Scientist: The target is the fimbrial operon regulator from Providencia: MNKKNYELLLNSFSLSVGAEIARLRRDKGLSGEQLGNLIGVSQQQISRYECGICQITTMTLCVLLRHLEVSLEHFFYRVAVGIEKEKPSLYAEFECLFEKDSDTLSLAIKQETYTRFE

The starting binder is: MSFPEFLDLLAKKGFKKEVKEFKKKVAKVKEEGPDDEEDQIRDAYYELMNKDESKLEILSEAIQNGFDGFDDFFQ

Predicted structure:
């Protein structure tokens, strides 16, 4: 995997994460401001997560998903489904990242592992 | 970089038609004034960013130039 494809995967992942956060928030009937208040970040920070332009820390994601009542495993399954639907040519490389992996923690951990094997 | 500037960058890079359709949908949503206006506009953004992987490269360029999301666009 070259650096350009890695950056494309990272951006695709960030967009899918953001879209799924927005979907879960709307399912709970929460505004971005309300979600921000629950997890200790600004409405602007929620908007940046949902836009897919910034990384969310592992701890912040865990707290967020607790309030949205969704497991990490289910969340990342949905993220992968979103990438498959919207960027099918990149999905094959995401499939390698998630396939046969029971650990659904952040892409940053998996990306470091893959980068080291190049 | 503001959100309107990001849209101009997309149009310049070959996505003029998609940007025009996005702006048309935003105008319609704002005219109708639904309770979930921001979320409908956000949905349109996800549709705009769908499919063509080169849009992800353009997004990376925008972030390098200070693109910070929708703050003024949704206010």

Colleague: All structures and effects here are computed rather than measured.

Scientist: Could you tell me whether p.Tyr45Ala+p.Asp68Gln loses or gains affinity?

Colleague: It loses a great deal of predicted affinity. Binder Tyr45 lies against target Leu15 and Cys51 and hydrogen-bonds to the latter's backbone, while binder Asp68 pairs with target Arg48. The variant has no reliable pose, plausibly because alanine supplies neither ring nor hydroxyl.

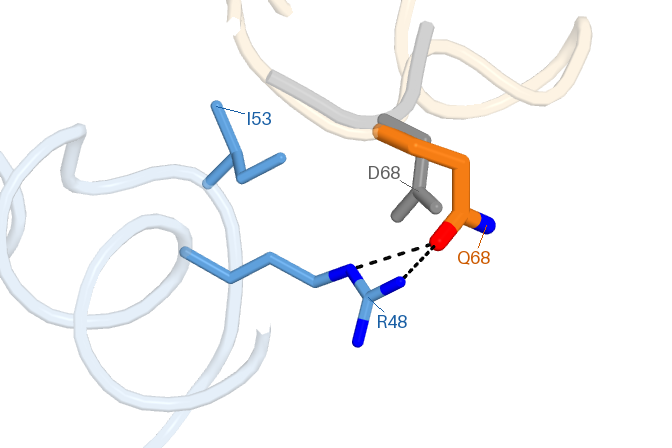
Mutation p.Asp68Gln near target Arg48 and Ile53, with the old side chain gray, the new orange and target residues blue. In every panel, a dashed line is a polar contact in that particular model; only those that persist from model to model count as bonds in the text.

Scientist: True or false: p.Glu38Tyr+p.Phe70Leu boosts affinity.

Colleague: True, predicted affinity rises, making this the parent sequence. Binder Glu38 only grazes the target, whereas tyrosine hydrogen-bonds to target Ser47. Leu70 keeps the contact with target Cys51. Binder Phe74 settles onto target Gln43 and Ser47, though Asp68 loses its salt bridge. Either mutation could be responsible.

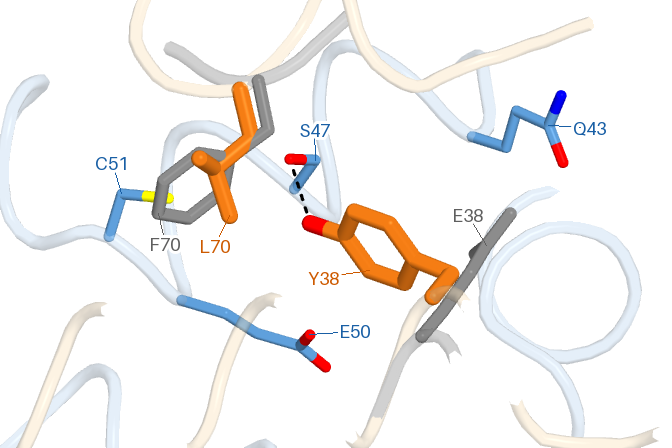
Mutations p.Glu38Tyr+p.Phe70Leu beside target Gln43, Ser47, Glu50 and Cys51.

Scientist: How's binding affected by p.Asp36His+p.Glu53Phe?

Colleague: Very negatively, in the prediction. Binder position 36, in a loop, has little contact either way. In helix 4, phenylalanine rests against target Lys87, Ser89 and Leu90 but cannot make Glu53's hydrogen bond to Ser89. Binder Met49 and Ser60 also lose hydrogen bonds.

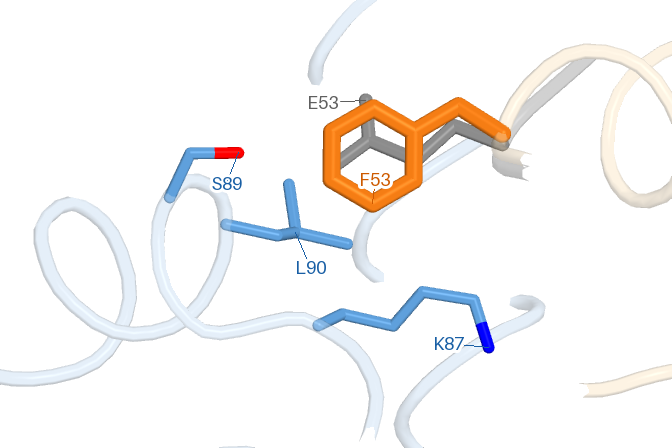
Mutation p.Glu53Phe beside target Lys87, Ser89 and Leu90.

Scientist: So if I introduce p.Asp36Tyr+p.Glu53Leu, does binding go down?

Colleague: Yes, predicted binding drops. Tyr36 finds no lasting partner, and Leu53 touches target Lys87 and Leu90 without bonding to Ser89. Nonpolar contact seems a poor substitute for that bond, although both variants also remove binder Asp36.

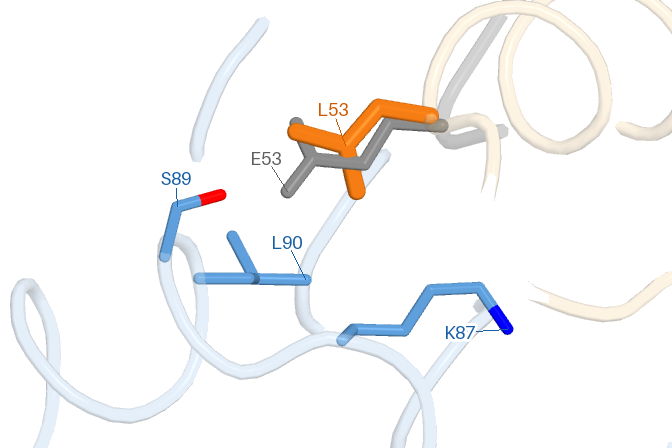
Mutation p.Glu53Leu beside target Lys87, Ser89 and Leu90.

Scientist: Does p.Lys51Ala+p.Phe74Leu lose or gain affinity against the parent sequence?

Colleague: It loses heavily in the model. Binder position 51 only brushes target Glu86 and Lys87, before and after. Near the binder's end, Phe74 covers target Gln43, Gln44 and Ser47, which leucine hardly reaches in this variant. Binder Glu53 and Glu57 lose packing too, so the cause is unclear.

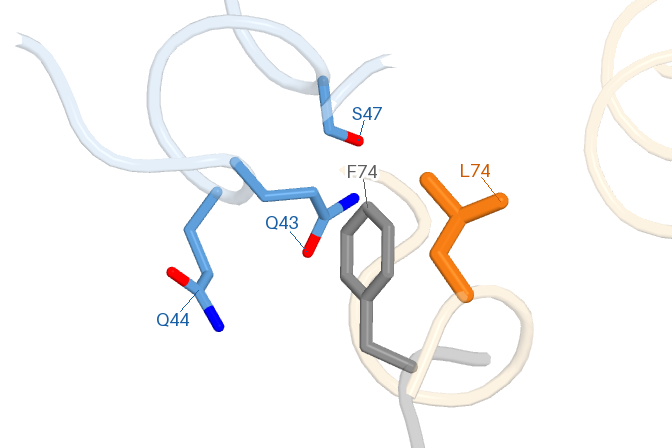
Mutation p.Phe74Leu near target Gln43, Gln44 and Ser47.

Scientist: True or false: p.Leu56Ala+p.Ile63Ser raises affinity.

Colleague: False; predicted affinity falls sharply. Both sit in binder helix 4. Leu56 nestles among target Leu8, Asn11, Ser12 and Lys87, while alanine reaches only Asn11. Serine largely gives up Ile63's contact with target Ile53. The smaller side chains probably bury too little nonpolar surface.

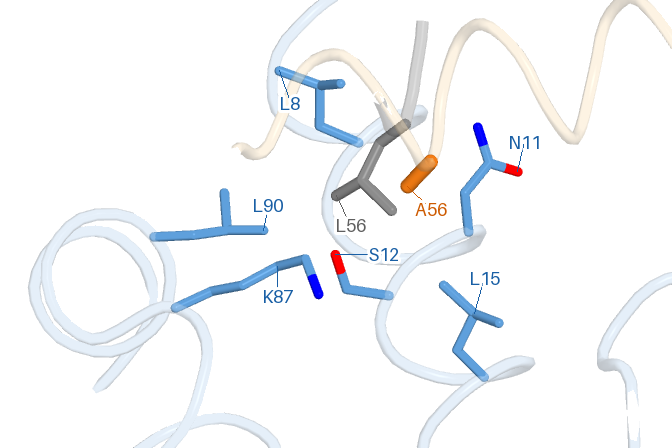
Mutation p.Leu56Ala among target Leu8, Asn11, Ser12 and Lys87.

Scientist: What happens to binding with p.Asn50Lys+p.Ser60Asn?

Colleague: It is predicted to weaken. Lys50, in a binder loop, adds a salt bridge to target Glu86, but Asn60 loses serine's hydrogen bond to target Asn11. Binder Glu53 and Phe74 also lose contacts, which may outweigh the new charge pair.

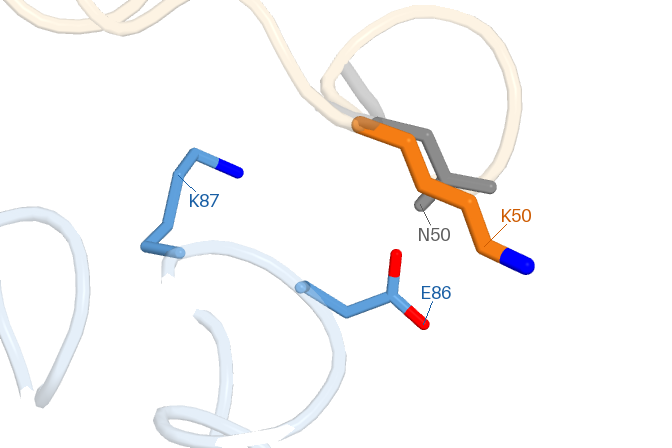
Mutation p.Asn50Lys beside target Glu86 and Lys87.

Scientist: If I introduce p.Asp39Arg+p.Leu70Ala, does binding drop?

Colleague: Yes, steeply, by the prediction, and no dependable pose remains. Asp39, in binder helix 3, pairs with target Arg25 and Arg26, which would likely repel an arginine. Alanine also shortens the side chain that meets target Cys51.

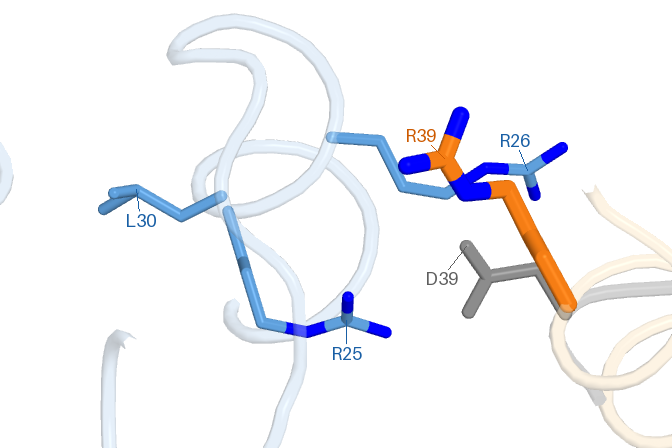
Mutation p.Asp39Arg, laid onto the parent sequence's pose, near target Arg25 and Arg26.

Scientist: Could you tell me whether p.Asp68Leu+p.Phe74Leu loses or gains affinity?

Colleague: It gains predicted affinity and becomes the parent sequence. Binder position 68 stays on the fringe of target Arg48 and Ile53. This time Leu74 keeps phenylalanine's contacts with target Gln43, Gln44 and Ser47, so its fit apparently depends on the accompanying mutation. The contacts don't explain the gain.

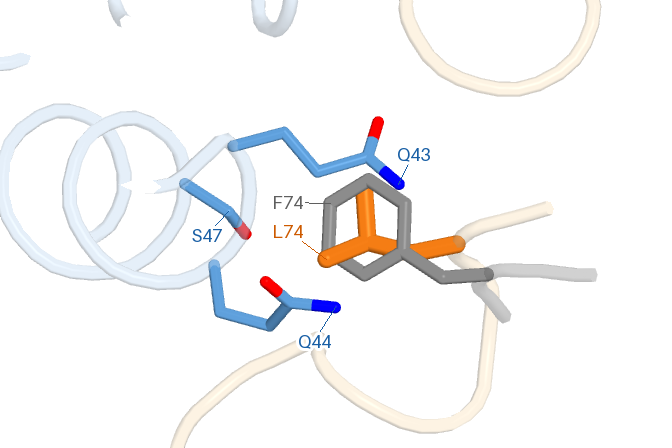
Mutation p.Phe74Leu against target Gln43, Gln44 and Ser47.

Scientist: True or false: p.Glu57Ser+p.Leu70Phe strengthens binding.

Colleague: False; modelled binding is much weaker. Serine gives up binder Glu57's salt bridge to target Lys4, and the restored Phe70 no longer sits on target Cys51. Either loss could matter.

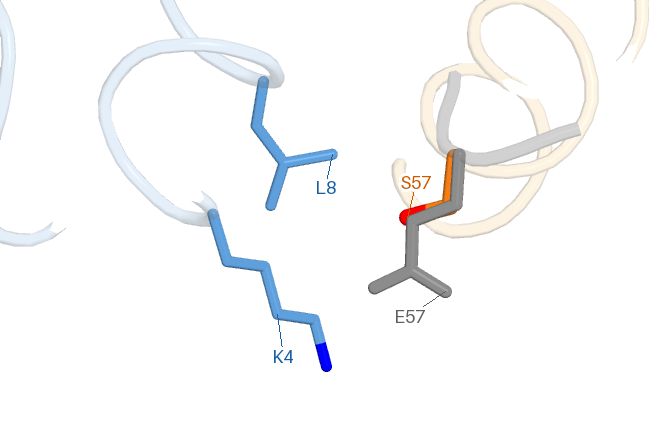
Mutation p.Glu57Ser near target Lys4 and Leu8.

Scientist: How's binding affected by p.Leu70Met+p.Asp71Phe?

Colleague: It suffers badly in the prediction. Met70 still meets target Cys51, but Phe71 trades aspartate's salt bridge with target Arg48 for contact with Ser47. Binder Leu74 loses its packing, perhaps displaced by the ring.

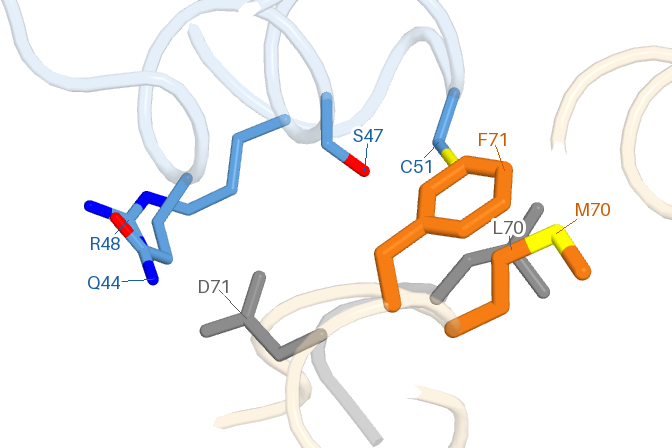
Mutations p.Leu70Met+p.Asp71Phe near target Gln44, Ser47, Arg48 and Cys51.

Scientist: So if I introduce p.Ala11Glu+p.Arg42Glu, does binding go down?

Colleague: No, predicted binding goes up, and this is now the parent sequence. Binder position 11, in helix 1, makes no lasting target contact. In helix 3, Arg42 pairs with target Glu50 but crowds the positive Arg25 and Arg26. Glutamate reverses that, bridging both arginines while sitting near Glu50. That exchange is the likelier cause, though it isn't tested alone.

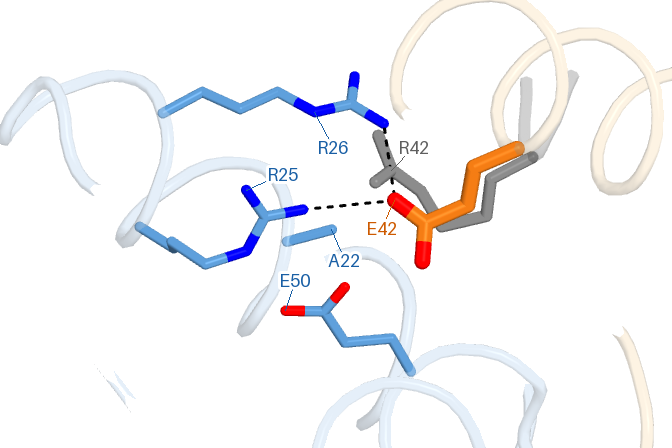
Mutation p.Arg42Glu among target Ala22, Arg25, Arg26 and Glu50.

Scientist: Does p.Glu42Ala+p.Asp43Ile lose or gain affinity?

Colleague: It loses much of its predicted affinity and has no convincing pose. Binder Glu42 bridges target Arg25 and Arg26, and binder Asp43 also pairs with Arg26. Two nonpolar replacements presumably leave those charges short of partners.

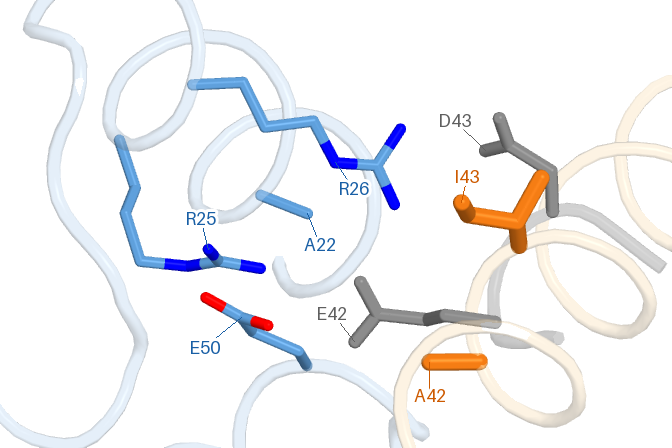
Mutations p.Glu42Ala+p.Asp43Ile, laid onto the parent sequence's pose, near target Arg25, Arg26 and Glu50.

Scientist: True or false: p.Tyr45Trp+p.Leu56Phe boosts affinity.

Colleague: False; computed affinity plunges and the pose becomes uncertain. Bulkier rings may not fit where binder Tyr45 meets target Leu15 and Cys51, or where Leu56 meets target Leu8 and Asn11. Variants that shrink these positions also fare poorly, suggesting a snug fit.

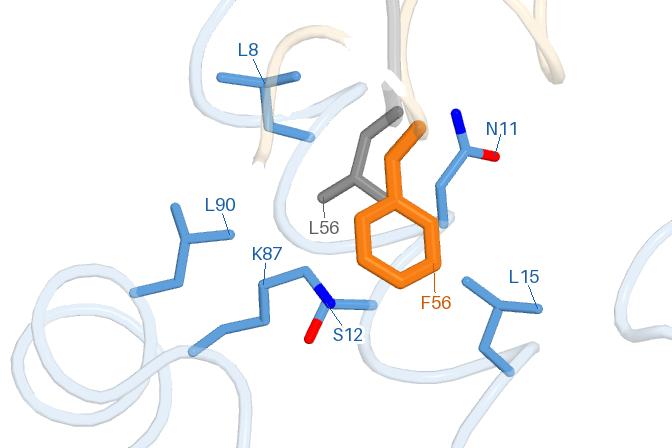
Mutation p.Leu56Phe, laid onto the parent sequence's pose, among target Leu8, Asn11, Ser12 and Lys87.

Scientist: What does p.Glu53Lys+p.Leu74Ala do to binding?

Colleague: It greatly weakens predicted binding, leaving no trustworthy pose. Lysine replaces the binder's partner for target Ser89 with a positive charge near target Lys87. Alanine is probably too short to cover target Gln43, Gln44 and Ser47.

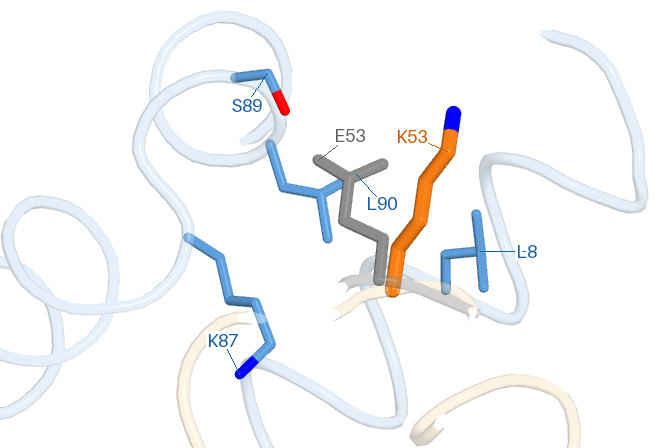
Mutation p.Glu53Lys, laid onto the parent sequence's pose, near target Lys87, Ser89 and Leu90.

Scientist: If I introduce p.Tyr38Pro+p.Ile63Lys, does binding go down?

Colleague: Yes, far down in the model, with no settled pose. Proline removes binder Tyr38's hydrogen bond to target Ser47 and may distort helix 3. Lysine puts a charge where binder Ile63 meets the nonpolar target Ile53.

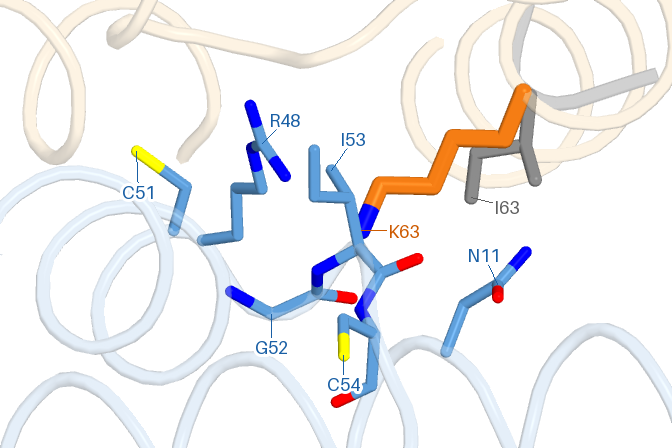
Mutation p.Ile63Lys, laid onto the parent sequence's pose, near target Arg48, Cys51 and Ile53.

Scientist: Which design comes out best?

Colleague: The one carrying p.Ala11Glu+p.Glu38Tyr+p.Arg42Glu+p.Asp68Leu+p.Phe70Leu+p.Phe74Leu, with a confidently modelled interface and far better predicted binding than the start: MSFPEFLDLLEKKGFKKEVKEFKKKVAKVKEEGPDDEYDQIEDAYYELMNKDESKLEILSEAIQNGFLGLDDFLQ

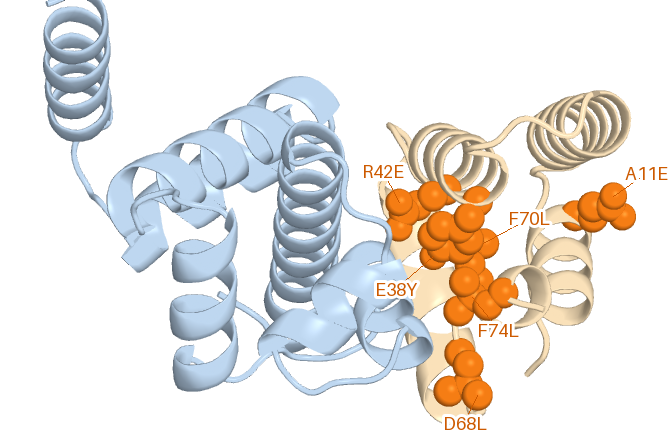
The final complex, with the target pale blue, the binder pale orange and side chains that differ from the start as orange spheres.

Scientist: What does this target want from a binder?

Colleague: Mutations come in pairs here, so individual roles are inferred. The predictions favor acids at binder positions 39, 42 and 43 facing target Arg25 and Arg26, with binder Glu57 and Asp71 meeting target Lys4 and Arg48. They favor closely fitted packing: binder Tyr45 on target Leu15 and Cys51, Leu56 beside target Leu8, Ile63 on target Ile53, Leu70 on target Cys51, and Leu74 over target Gln43, Gln44 and Ser47. Binder Tyr38, Glu53 and Ser60 supply hydrogen bonds to target Ser47, Ser89 and Asn11, respectively.

They disfavor positive charge facing the target's arginine pair, shrinking or enlarging binder Tyr45 and Leu56, polar replacements for Ile63, and swapping well-paired acids for nonpolar side chains.